Mutating a minibinder against an Lcl C-terminal domain-containing protein

The target is an Lcl C-terminal domain-containing protein from Gammaproteobacteria.

Target sequence: MKTLSTMATLLALSLPVMAQECASDIMRTAPNLRYVYSTQGTVKDLHTGLTWMRCTFGKEWNAEQGRCTGQAQPLRWQAALQEVQAINHPGSRHRLHQFAGVKQWRMPNIKELSSLTEQACFAPAANETAFASGLVTEVGNYAAYLWSNTTRIEREEAWTWDAINGEIYAYSIHAHEMGLLLVADE

Starting binder sequence: NEDEKGKERIERRGRRIVLFVKKIKDPEERYERFREMVRKMFNLQLDEIEERFGMDLEDLVKYLYDKFVK

The predicted pose of the binder on its target:
Amino acid sequence: MKTLSTMATLLALSLPVMAQECASDIMRTAPNLRYVYSTQGTVKDLHTGLTWMRCTFGKEWNAEQGRCTGQAQPLRWQAALQEVQAINHPGSRHRLHQFAGVKQWRMPNIKELSSLTEQACFAPAANETAFASGLVTEVGNYAAYLWSNTTRIEREEAWTWDAINGEIYAYSIHAHEMGLLLVADE
Amino acid sequence: NEDEKGKERIERRGRRIVLFVKKIKDPEERYERFREMVRKMFNLQLDEIEERFGMDLEDLVKYLYDKFVK
């Protein structure tokens, strides 16, 4: 009888993970044909001309599986900017230095992040083929909210894009660790 | 009016969630599906809503379901 509590705990951990939910009667805004897919872990968004990493920072692109693996690493806003600097530093040994042959990566602005929204879907509210397991959709995981470089400086906040519902909110740059999804110009 | 803007945002999300559950005919399944989507869609704002409006997840689900589904 001493192990019954352990068995109950394991049962609770087996709850199903919810898949993306899409409404059939809503026009798609981020359909599969909007993107050009790279086996090196990027997508090019033909609507905006931007190139995105497919994985939230901390996850790794797995070319054999065609998806992101591992866990996102949430960061304070300033730390996320410092990470971008470390990625781009000439001669850097950073894992993401010149990732997929792209010379410069950056934190997106809020309009760029918001442009990713697939209005017909939740969890994520984005094209799931383009960001293959790369966006965080676990409830309560702060890495689901992606930092932008768009600020409300008088409130010490930066805008974030919520990958679960496709909406934007401003959060304190001091109080939260959030996800980072990197973008590049052509 | 910050409370009115907050209530409008909450209700806008409720109306959006209805679009994802309206095809479910079984009322019990529809309610459970709606509840799960409310939890996912409100995510980190659930604590703010409880603090500002006194509604936990179950209160919020009931409020939105009664208003927009029934």

All structures and binding changes described here are computed predictions, not lab measurements.

The binder mutant R13->P is predicted to be a weaker binder than the starting sequence. R13, in the first helix, lies against the target's E167 and forms a salt bridge with it. With proline there, the binder cannot be placed reliably on the target. Proline removes the charge and tends to break helices, and either effect could be responsible.

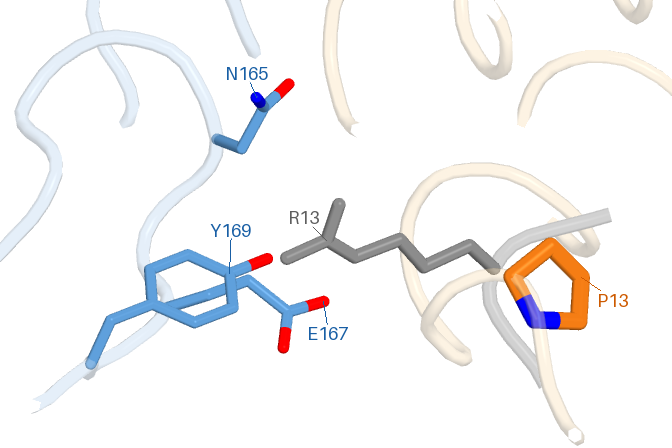
R13->P near target N165, E167 and Y169, with the old side chain in gray, the new one in orange and target residues in blue. Only one of the repeated predictions is pictured each time, with dashes for its possible hydrogen bonds; the discussion ignores those that don't recur across predictions.

Q45->I, in the binder's second helix, is expected to disfavor binding. Q45 only grazes the target's Y145, Y169 and Y171, yet the mutant has no convincing bound arrangement. Such light contacts explain little, though a polar amide may suit the tyrosine hydroxyls better than isoleucine does. The starting design remains the parent sequence.

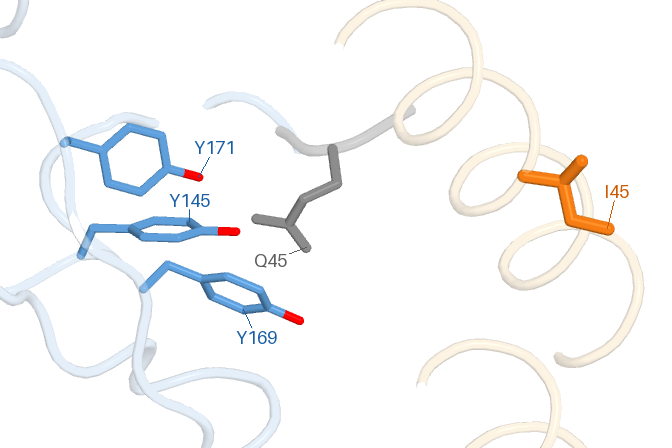
Q45->I, overlaid on the earlier design's pose, with target Y145, Y169 and Y171.

With R13->H + I17->L, the modelled complex seems much more tightly bound. H13 gives up the salt bridge but rests against both N165 and E167 of the target. One helical turn along, L17 reaches the target's F122, where I17 had no lasting contact. The binder's K40 also gains a hydrogen bond to the backbone of target A19, and its N43 meets target M18. Leucine against an aromatic ring is a plausible source of the gain, but neither mutation is tested alone. This mutant becomes the parent sequence.

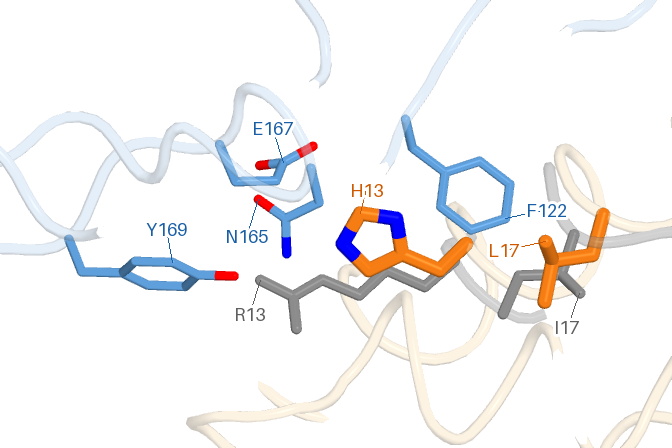
R13->H + I17->L with target F122, N165, E167 and Y169.

For H13->N + R16->E, the predicted result is a large loss of binding relative to the parent sequence. In the parent, H13 touches target N165 and E167, while R16 hydrogen bonds to the target backbone at Q119, C121 and N165. The mutant has no trustworthy pose. Glutamate cannot donate hydrogen bonds to backbone carbonyls as arginine does, which is a likely cause, although the asparagine may contribute.

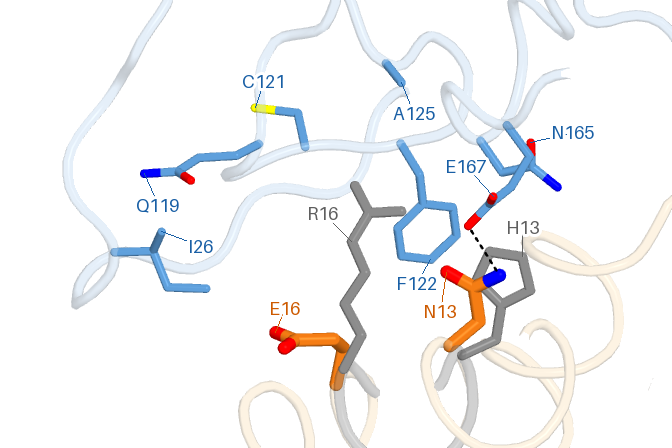
H13->N + R16->E with target residues including Q119, C121, N165 and E167.

Carrying H13->E, the binder is predicted to bind much less readily. E13 still touches the target's E167 but leaves its N165, and two negative charges now sit close together, so repulsion is the natural explanation. Farther away, binder N43 and L44 lose contact with target M18 and N141, respectively.

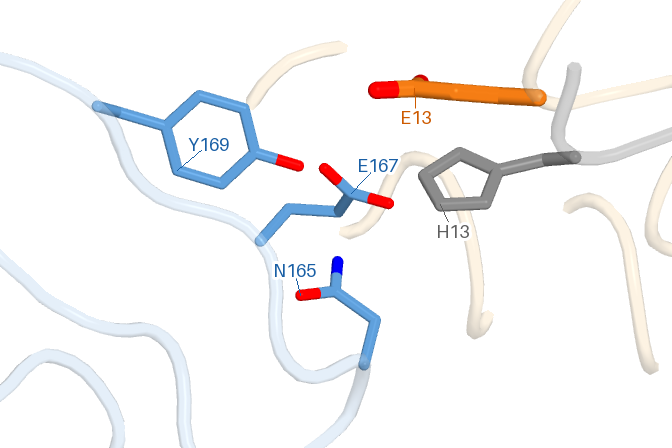
H13->E beside target N165, E167 and Y169.

The L44->F mutant is modelled as a badly compromised binder. L44, in the second helix, nestles against the target's G140, N141, Y142 and Y145, whereas phenylalanine only brushes G140. The links from binder K40 to target A19 and from binder N43 to target M18 also go. Both side chains are hydrophobic, so the ring is probably too bulky or too rigid for this spot.

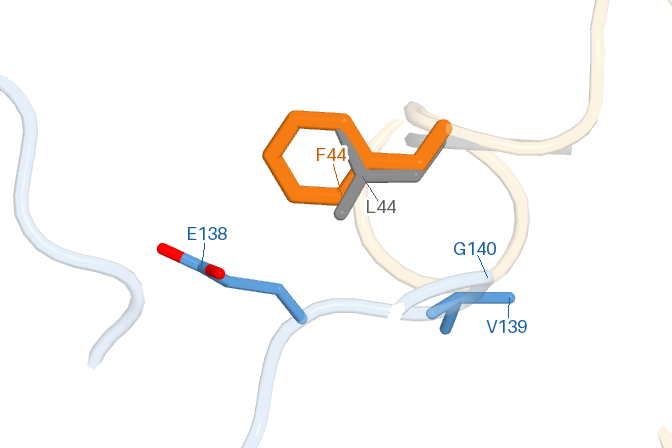
L44->F, with the old binder overlaid on the new pose, near target E138, V139 and G140.

M37->L, also in the second helix, is predicted to favor binding. Leucine touches the same target residues as methionine, E21 and F122, and binder K40 loses its contact with F122. These contacts do not explain the gain, though the less flexible leucine may be easier to hold in place. The mutation joins H13 and L17 in the parent sequence.

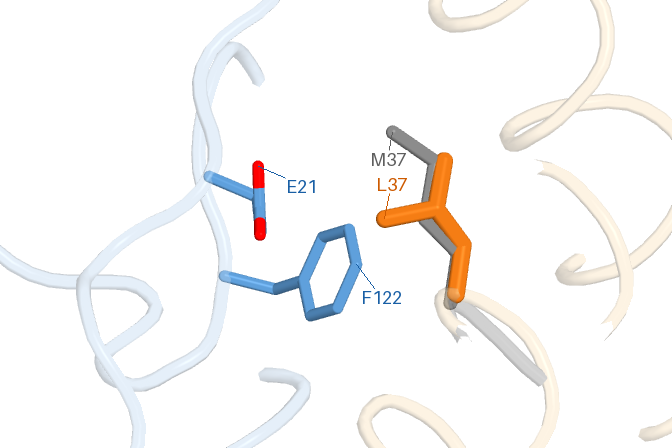
M37->L with target E21 and F122.

With F20->Y + Q45->N, the computed complex seems far more loosely bound. Y20 keeps the phenylalanine's contacts with target E21, C22, A23 and F122 and adds a hydrogen bond to the backbone of A120. Binder Q45, which by now hydrogen bonds to target Y145 and Y171 and leans on Y169, gives way to an asparagine that keeps only the Y145 bond. Among other shifts, the salt bridge from binder K23 to target D25 disappears. The shorter reach at position 45 may be the problem, but a cost from the new hydroxyl cannot be excluded.

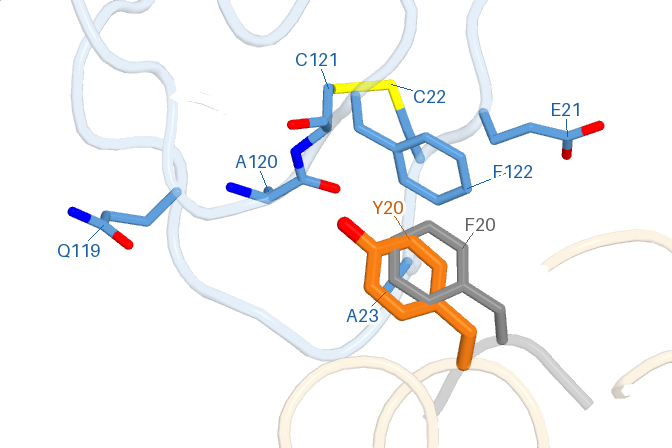
F20->Y with target residues including E21, C22, A23, A120 and F122.

For F20->I, predicted binding is about level with the parent sequence. Isoleucine covers the same target residues, E21, C22, A23 and F122, although binder K23 again loses its salt bridge to target D25. This patch appears to accept a hydrophobic side chain without a ring. The parent keeps F20.

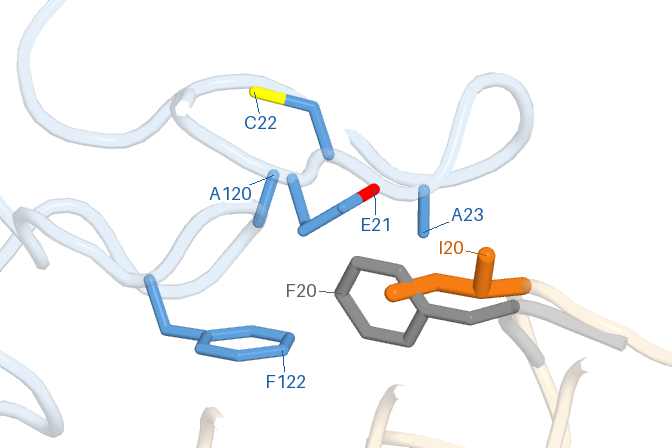
F20->I with target E21, C22, A23, A120 and F122.

Given L17->M + N43->I, the binder is expected to engage the target much less readily. M17 does not maintain leucine's contact with target F122. N43 touches target M18 and hydrogen bonds to the backbone of G140, and isoleucine, which has no polar group, trades both for a contact with V139. Binder R9 and H13 also lose their polar links to target E167. Either mutation could account for the drop.

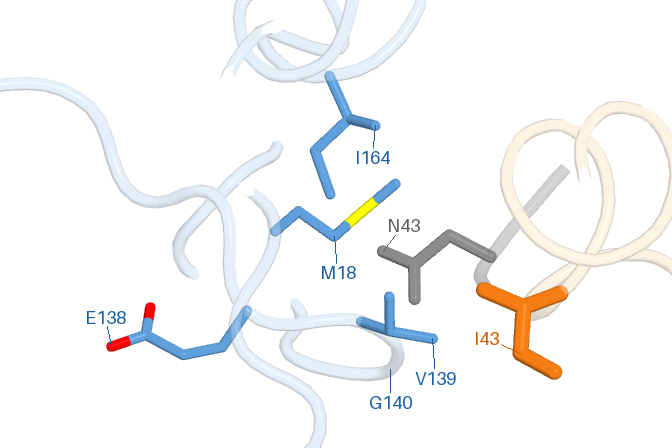
N43->I with target M18, E138, V139, G140 and I164.

The K40->I mutant behaves in the prediction as a much poorer binder. From the second helix, K40 lies along target M18 and E21, hydrogen bonds to the backbone of A19 and forms a salt bridge with E21. Isoleucine finds hydrophobic partners in target M18, F122 and V139, but these apparently cannot replace the bonds made by lysine's charged tip.

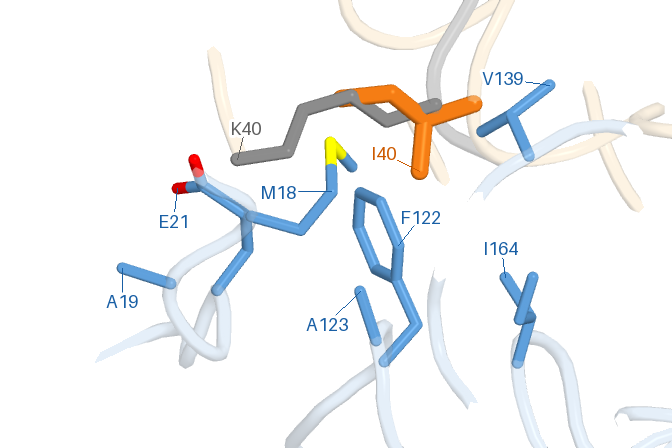
K40->I with target residues including M18, A19, E21, F122 and V139.

L44->G strongly disfavors binding in the model. Leucine's contacts with target G140, Y142 and Y145 vanish, and the binder shifts. Its R9 and R12 lose their salt bridges to target E167, while its E8 and R9 pick up contacts with target tyrosines. This suggests that L44 anchors the whole arrangement, and glycine may loosen the helix as well.

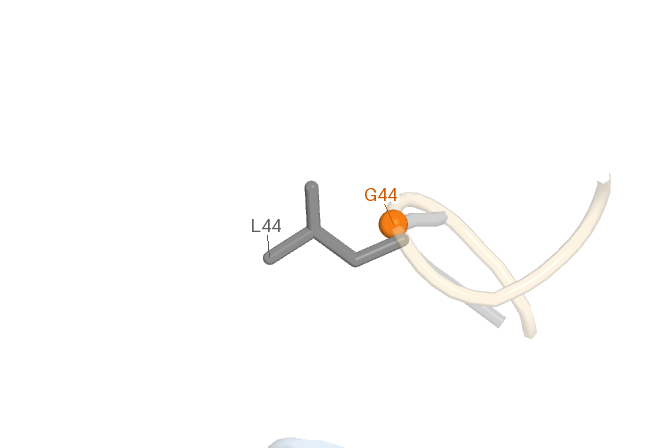
L44->G, with the old binder overlaid on the new pose and no target residue near enough to draw.

With L17->Q, the predicted complex seems much more loosely held. Glutamine fails to keep leucine's contact with target F122, and the binder moves, with its R9 and H13 losing contacts to target E167 and its F20 to target E21. This single mutation supports the idea that position 17 needs a hydrophobic side chain that fits against the ring.

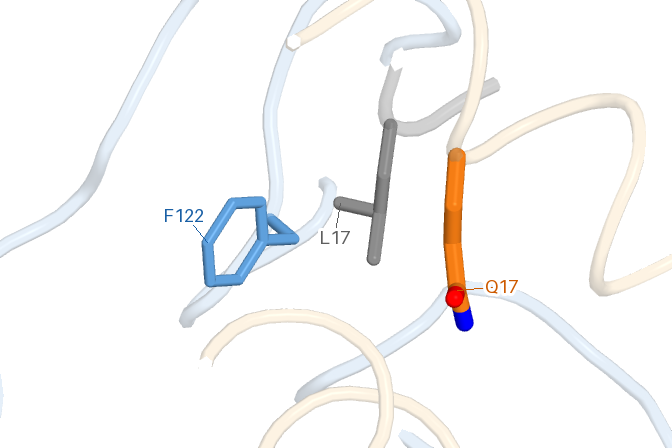
L17->Q beside target F122.

For L44->P, the computed result is a large loss of binding. Proline touches target G140, Y142 and Y145 just as leucine does, and some contacts even appear elsewhere, but the neighboring binder residue Q45 loses its hydrogen bond to target Y171. The contacts hardly explain so large a drop, and strain from a proline in the helix may be the cause.

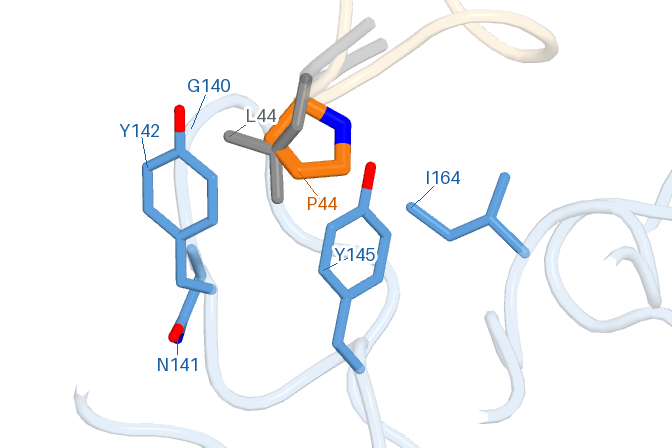
L44->P with target G140, N141, Y142, Y145 and I164.

Bearing R33->V + N43->Y, the binder is predicted to bind far less readily. Valine removes the salt bridge from R33, in the second helix, to target E21 and finds no stable partner. Y43 rests on target V139 and G140 but lacks asparagine's hydrogen bond to the G140 backbone and its contact with M18. Both mutations give up a polar interaction, and their effects cannot be separated.

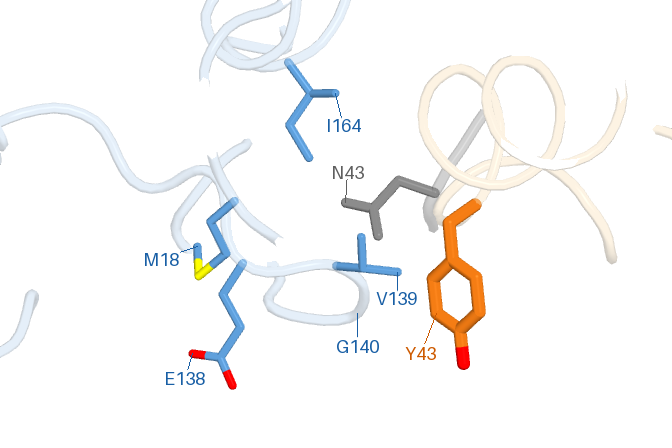
N43->Y with target M18, E138, V139, G140 and I164.

The K22->H mutant is modelled as an improved binder. K22, in the binder's loop, hardly reaches the target's D25, whereas histidine forms a hydrogen bond with it. A well-placed short side chain seems to be worth more here than a flexible one with a complementary charge. The mutation is kept.

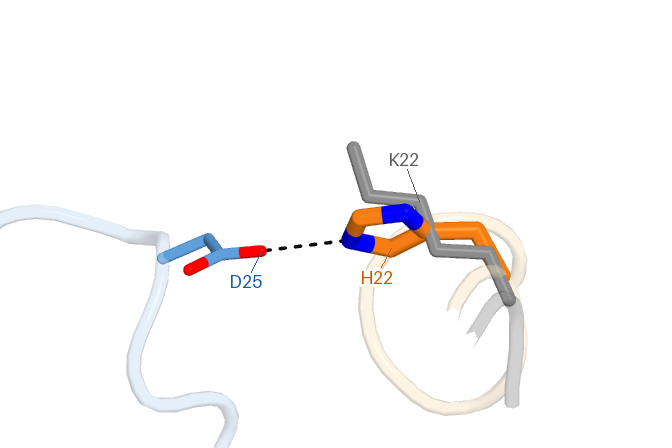
K22->H beside target D25.

The best design overall carries R13->H + I17->L + K22->H + M37->L. It is predicted to bind far better than the starting sequence, and its interface is modelled with confidence.

Final binder sequence: NEDEKGKERIERHGRRLVLFVHKIKDPEERYERFRELVRKMFNLQLDEIEERFGMDLEDLVKYLYDKFVK

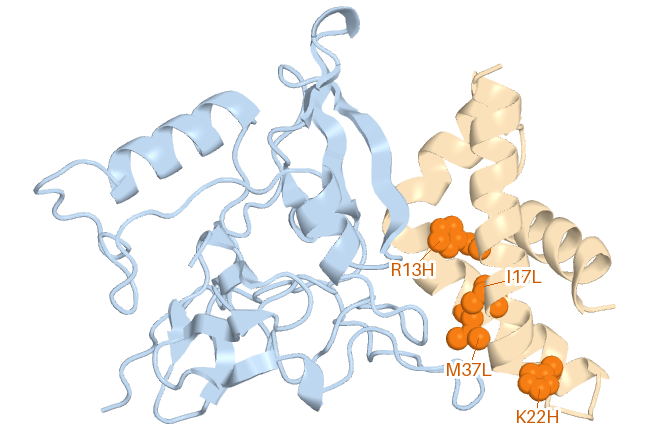
The whole final complex, with the target in pale blue, the binder in pale orange and side chains that differ from the start as orange spheres.

The predictions favor a binder that covers two patches with well-fitted hydrophobic side chains. Around the target's F122 sit binder L17, F20, L37 and M41, with leucine preferred at 17 and 37 and isoleucine tolerated at 20. Against the target's G140, Y142 and Y145, leucine at binder position 44 fares far better than phenylalanine, glycine or proline.

Around these patches, the favored side chains are polar. Binder R16, K40 and N43 hydrogen bond to the backbone of target loops, and binder Q45 reaches the target's Y145 and Y171. The target's acidic residues are met by positive charges or hydrogen bond donors: E167 by binder R9, R12 and H13, E21 by binder R33 and K40, and D25 by binder H22 and K23. The case for R16, R33 and N43 is less certain, since they change only in double mutants, and R9, R12, K23 and M41 are never varied. The predictions argue against proline in either helix, a negative charge beside the target's E167, glutamine at binder position 17, and trading the polar groups at binder positions 40 and 45 for hydrophobic ones.